A nanobody against the HPt domain of a Rhizorhapis protein

The surface covered by this nanobody is mostly helical, with nonpolar side chains lying between an acidic region and a basic one. It belongs to a histidine-containing phosphotransfer (HPt) domain protein from Rhizorhapis. Every structure and every effect on binding described here comes from computation, not experiment.

Target sequence: MIKLDWERALENVDGSEDLLLELAKVFIESSPDMMQQAREAINSGDAGALHRAAHNIKGSARIFAVGDAVDEAMRLEVMGAEGDLRDAEECFAALDKTVAQLTAVLKELIGQAGAGEKKKL

Starting binder sequence: QVQLVESGGGVVQAGGSLRLSCAASGSIFGINLSAWYRQAPGNVRRLVAAINESGSYINYEDSVRGRFTISRDNAENTVSLQMNSLKPEDTAIYYCNVLTLDMDDDEITVSWGQGTQVTVSS

A model of the two together, with the target as the first chain:
Amino acid sequence: MIKLDWERALENVDGSEDLLLELAKVFIESSPDMMQQAREAINSGDAGALHRAAHNIKGSARIFAVGDAVDEAMRLEVMGAEGDLRDAEECFAALDKTVAQLTAVLKELIGQAGAGEKKKL
Amino acid sequence: QVQLVESGGGVVQAGGSLRLSCAASGSIFGINLSAWYRQAPGNVRRLVAAINESGSYINYEDSVRGRFTISRDNAENTVSLQMNSLKPEDTAIYYCNVLTLDMDDDEITVSWGQGTQVTVSS
């Protein structure tokens, strides 16, 4: 089981757990579209679109302090900025796996908080 | 640092409408989440609505769904909350919140406004 450093991610939001949980929901809801945009950019050879999609994925991953996702997204971002997509398929595959793992961990954390949220109602 | 200024609060009768606005100073690029929170007396601050940069993600707290609409105007750097069918239980201080990623140094910044009072009379 991959462990997210939740305490480090909380530092990014000034300790606001409610805000971090909302950002987790945003990531889960938005990451499939972000990954699809990167996939489509690679398939069409659109370096500018890849640069923009990878940039957004990198920013999203940084909120949760997930270094592997940030590094993999940054590699795609650089490929898009330089217009050299020769290794983009390999890099995308690594990022896709890392994003799926992050998504699974975030869903579990939201489920735990949801039990507490019901009680607060 | 992004500075946030809320406006549009006030006193309104139940069933009425108000529109809150949150203006952000400075340029914001990349990932951001904008939200409205509210705090009733003696309670914790709770999420009301949230919207991401593109508008592809929108979430509402259950008690306001269908009555409140969050929107974003990126050209004006504003986030708005249209509040319809207001009820006395909507009475609270409403806070604008924005999380941004600074594209130049990759720093994450969380900003809160000072709050605007909304009072709904029966």

Residues are numbered sequentially along each chain, not by an antibody scheme. The target presents nonpolar V13, L19, L23, V26 and I63, acidic E22 and E29, and a helical stretch bearing H55, K58, G59 and R62. Each variant is made from, and compared with, the best design so far, called the template. All changes are in the binder.

1. The first variant is G30L/N52G/L101F/I108L. In CDR3, L101 rests on target G59 and I108 on target N12, R62 and I63, while G30 and N52 make no steady contact. With these changes, predicted affinity stays about where it was. F101 spreads over target H55, K58, G59 and R62, L108 keeps the same partners, and L30 grazes target N56. However, binder D106 stops packing against R62, so gains and losses may cancel. The template is unchanged.

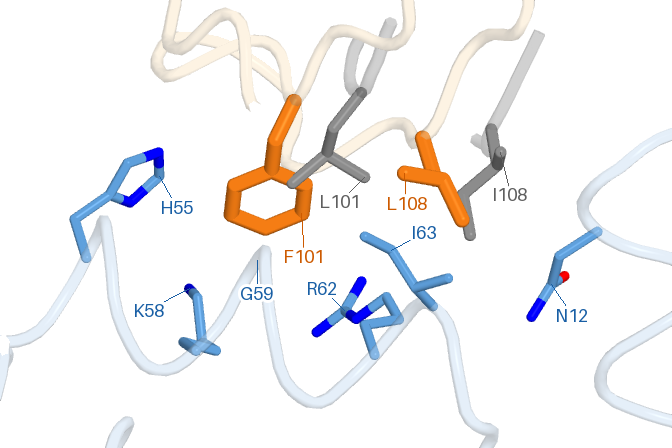
I108L and L101F beside target N12, H55, K58, G59, R62 and I63, with old side chains gray, new ones orange and target residues blue. These views use one predicted model apiece and draw its polar contacts as dashes; the text goes by what most predictions agree on, which may be fewer bonds.

2. S56D/Y57R alters CDR2. S56 has no steady partner, whereas Y57 hydrogen-bonds to target E22 and lies against E22, K25, V26 and E29. With this pair, predicted binding weakens sharply, and no reliable pose emerges. Arginine might seem suited to two glutamates, but it gives up a flat ring and brings positive charge toward target K25. The aspartate could also be responsible. Neither change is kept.

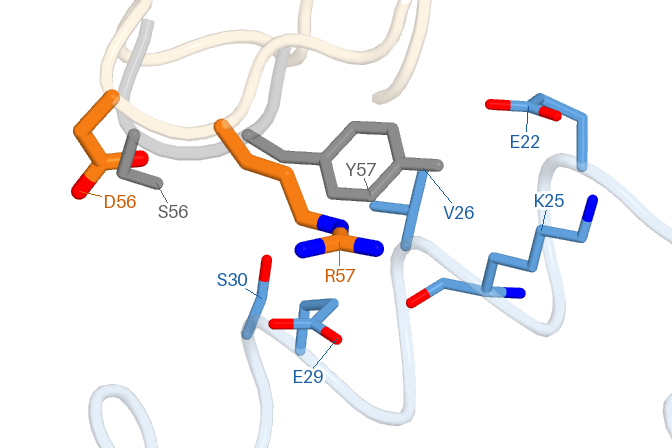
Y57R and S56D, laid onto the template's pose, near target E22, K25, V26, E29 and S30.

3. Consider F29G/T100N, at CDR1 and CDR3 positions with no steady target contact. Relative to the template, predicted affinity is raised. The new residues also stay clear of the target, but binder L99 now packs against target V13 and L19, and the backbone of D106 hydrogen-bonds to target R62. The loops probably settle differently, though the two changes cannot be credited separately. This variant becomes the template.

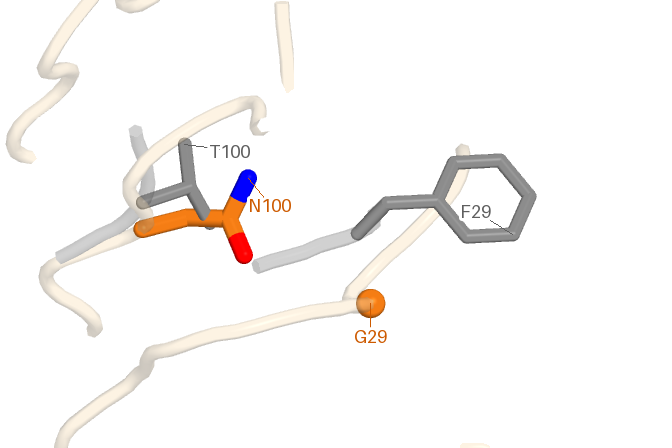
F29G and T100N, with no target residue close enough to draw.

4. In A50K/Y57K/N59Q/I108T, the first three positions all touch target E22, with Y57 and N59 donating hydrogen bonds, while I108 meets target N12 and I63. With these changes, predicted affinity falls steeply, and the binder cannot be placed with confidence. Two long lysines may crowd E22 despite their complementary charge, and threonine offers I63 less nonpolar surface. The template stands.

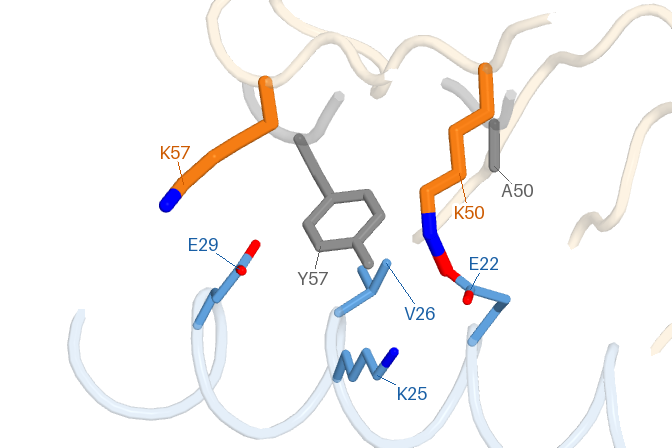
Y57K and A50K near target E22, K25, V26 and E29.

5. N59R/N97S replaces a hydrogen-bond partner of target E22 and a CDR3 residue that only brushes target L19. Modelled binding weakens greatly, leaving no dependable pose. Arginine may be too long for the place where asparagine meets E22, although N97S could contribute. Both changes are dropped.

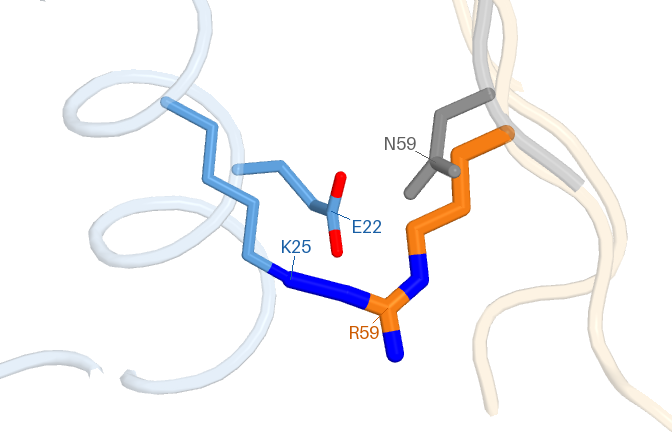
N59R near target E22 and K25.

6. Consider L101V alone, where the leucine rests on target G59. Relative to the template, computed affinity is raised. V101 packs against target I63 instead, and this pairing of two branched nonpolar side chains plausibly explains the gain. Size alone is an unlikely explanation, since phenylalanine is tolerated here in variant 1. L101V joins the template.

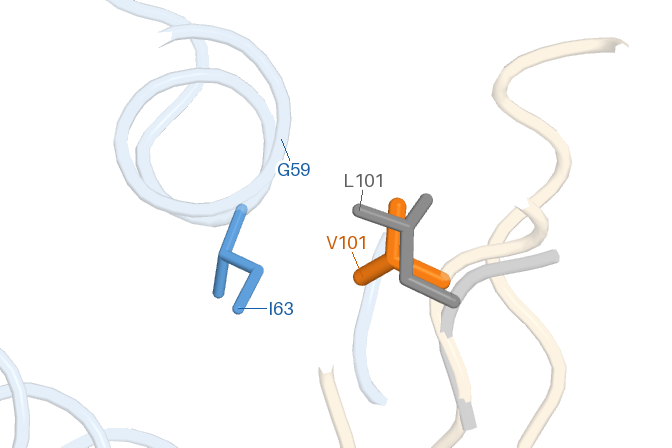
L101V beside target G59 and I63.

7. N59D/L99R/D106N touches three regions of the interface. N59 bonds to target E22, L99 covers target V13, L19 and L23, and D106 forms a salt bridge with target K58 and packs against R62. With these changes, predicted affinity drops far, and no trustworthy pose is found. Each could be costly: aspartate faces a like charge, arginine enters a nonpolar patch, and asparagine cannot form a salt bridge. None is kept.

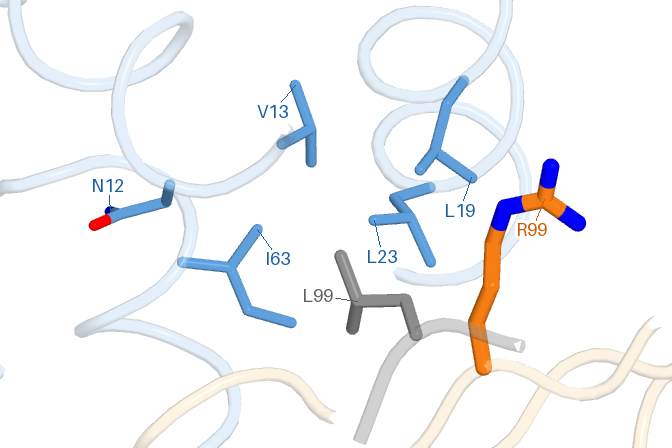
L99R near target N12, V13, L19, L23 and I63.

8. S56A/N59F/L99I/D106A revisits those three contacts and adds S56, which grazes target E29. Predicted binding weakens severely, again without a reliable pose. Phenylalanine cannot replace the hydrogen bond to E22, and alanine cannot pair with K58, so the result says little about the milder L99I. The template stands.

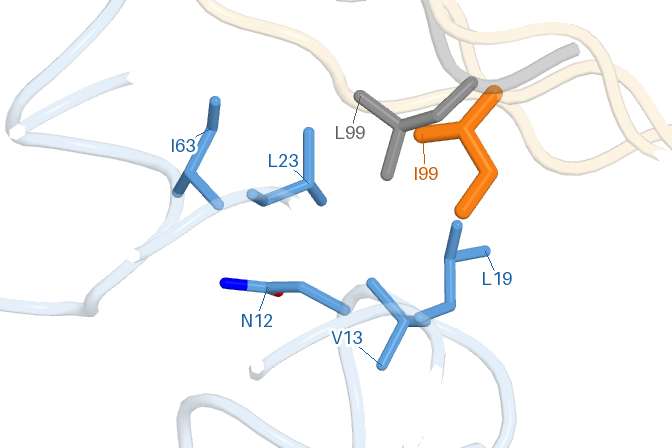
L99I near target N12, V13, L19, L23 and I63.

9. Consider G30S, at a CDR1 glycine with no steady contact. Relative to the template, predicted affinity is lowered. The serine finds no partner either, yet binder L99 loses target V13 and binder V110 loses target D14. The effect appears indirect, perhaps through loop shape in this particular sequence. The glycine stays.

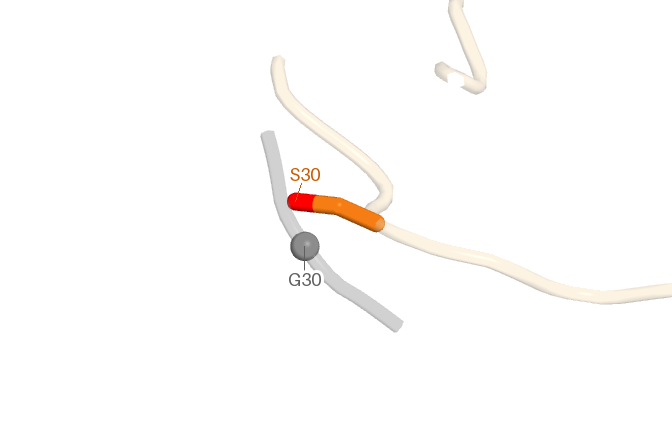
G30S, with no target residue close enough to draw.

10. In G29S/G30S/M103V/E107K, only M103 has steady contacts, lying against target H55 and G59 and bonding to H55 through its backbone. With these changes, computed affinity falls. V103 retains only the packing on H55, and binder S30 skims target N56. The contacts with V13 and D14 vanish as in variant 9, so the shared G30S may account for part of the decline. The variant is set aside.

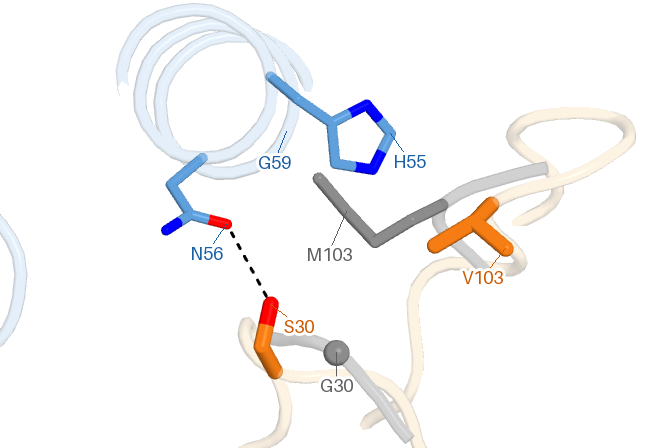
M103V and G30S near target H55, N56 and G59.

11. S34M/Y57H/M103D changes a CDR1 residue with no steady contact, the tyrosine lying across target E22, K25, V26 and E29, and the methionine beside target H55. With these changes, predicted binding improves. H57 hydrogen-bonds to both E22 and E29 while still packing on K25, V26 and E29. D103 keeps the backbone bond to H55, and M34 makes no steady contact. A ring that bridges two glutamates is an attractive explanation, but no variant isolates it. All three changes enter the template.

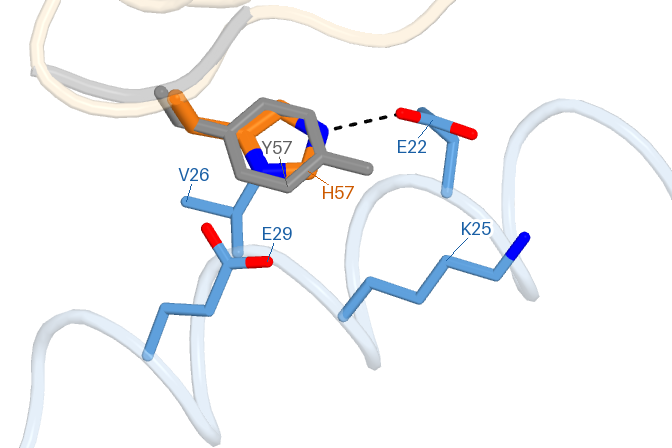
Y57H beside target E22, K25, V26 and E29.

12. Consider I31S/D106H/V110M. I31 rests on target N56 and G59, D106 now forms salt bridges with both K58 and R62, and V110 covers target V13, D14 and L19. Relative to the template, predicted affinity is greatly lowered. H106 makes hydrogen bonds and packs along the target from H55 to R62, but the salt bridges are gone. M110 keeps the same partners, S31 loses contact, and binder L33 and A50 leave target E22. The new contacts apparently cannot repay these losses, and the template stands.

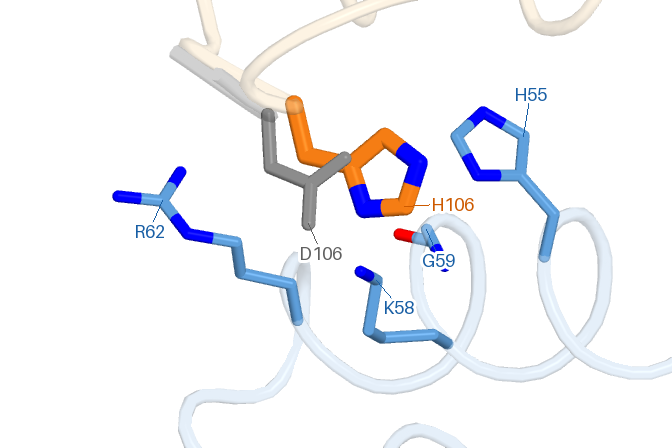
D106H beside target H55, K58, G59 and R62.

13. G30S/S56T changes the noncontacting CDR1 glycine and the serine that grazes target E29. With this pair, modelled affinity falls sharply. Neither new residue gains a contact, while binder I31 loses target N56 and G59, and L99 loses target V13. A displaced CDR1 may be involved. The pair is not kept.

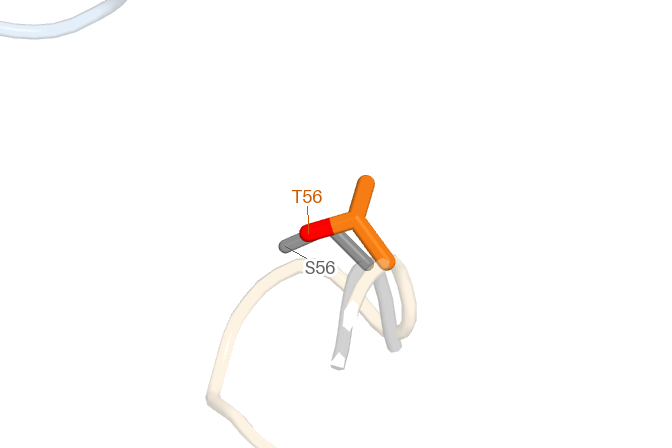
S56T, with no target residue close enough to draw.

14. V110I adds one methylene group to the side chain covering target V13, D14 and L19. With this change, predicted binding weakens. I110 has the same partners, but binder L99 loses V13, suggesting that extra bulk disturbs a neighbor on the same patch. Valine is retained.

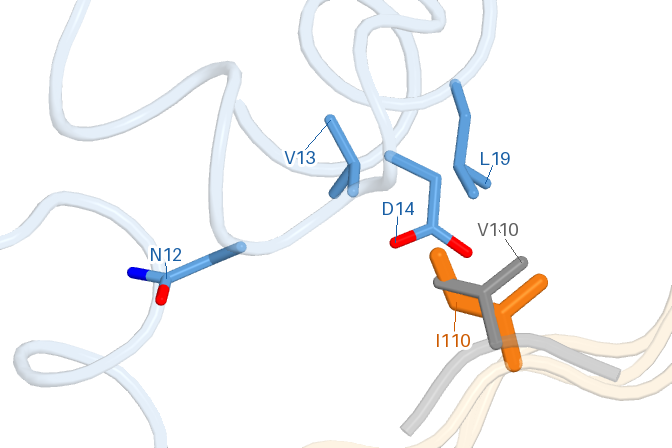
V110I beside target N12, V13, D14 and L19.

15. Consider N52F/S56D, whose original residues lightly touch target V26 and E29, respectively. Relative to the template, computed affinity is much lower, and the pose shifts. F52 packs on V26, D56 grazes target D33, and binder I31 and L99 reach target H55 and I63, respectively. Meanwhile, target E22 loses its contacts with binder L33 and A50 and its hydrogen bond from H57. The large ring, or repulsion of the aspartate by nearby acids, may push CDR2 out of register. Neither change is kept.

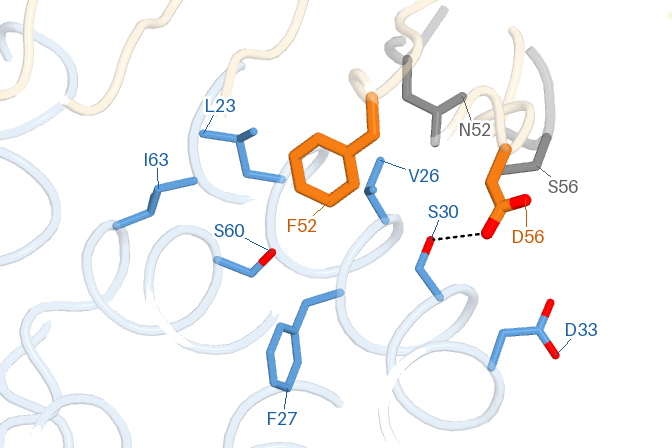
N52F and S56D near target L23, V26, F27, S30, D33, S60 and I63.

16. In I28L/G30S/S56T/D105T, only S56 touches the target, and only lightly, at E29. With these changes, predicted affinity rises. Binder S30 skims target H55 and N56, T56 still grazes E29, and D103 now bonds to H55 through its side chain instead of its backbone. Variant 13 has the same template and two of the same changes, so I28L, D105T or both reverse its outcome. Neither residue makes steady contact, and the contacts do not explain how. All four changes are carried forward.

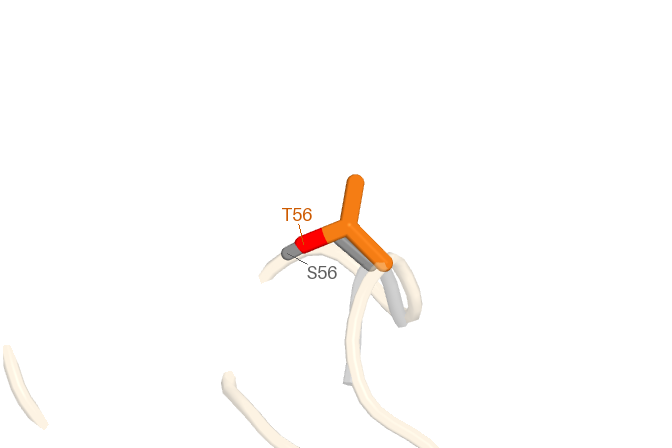
S56T, with no target residue near enough to be shown.

Variant 16 is the best design overall, with a confidently modelled interface and predicted binding far better than at the start. It carries I28L/F29G/G30S/S34M/S56T/Y57H/T100N/L101V/M103D/D105T.

Final binder sequence: QVQLVESGGGVVQAGGSLRLSCAASGSLGSINLMAWYRQAPGNVRRLVAAINESGTHINYEDSVRGRFTISRDNAENTVSLQMNSLKPEDTAIYYCNVLNVDDDTDEITVSWGQGTQVTVSS

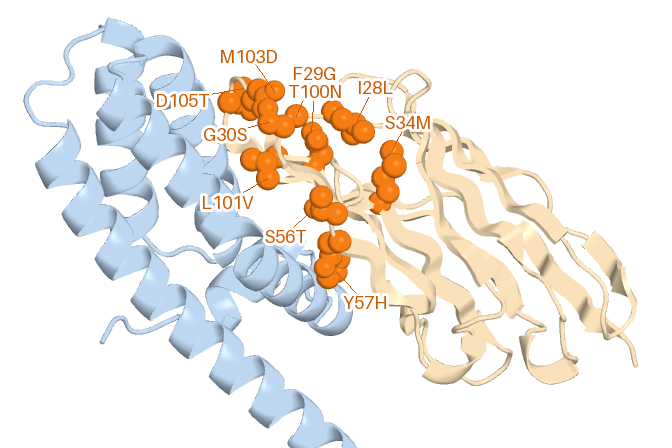
The final complex, with the target pale blue, the binder pale orange and side chains that differ from the start as orange spheres.

The predictions favor a close-fitting set of partners for target E22: binder L33, L47 and A50 for packing, and H57 and N59 for hydrogen bonds, with H57 also reaching target E29. On the nonpolar surface they favor aliphatic side chains of modest size, with L99 and V110 over target V13 and L19, and V101 and I108 against target I63. Along the basic stretch they favor acidic D106 between target K58 and R62, with D103 bonding to target H55 and I31 resting on target N56 and G59.

They disfavor extra bulk at binder position 110. Every variant that replaces N59 or D106, or places a long basic residue at 57 or aspartate at 56, is also predicted to bind far worse, although each contains other changes. Loop positions with little or no target contact, such as binder position 30, are best judged together with the surrounding sequence.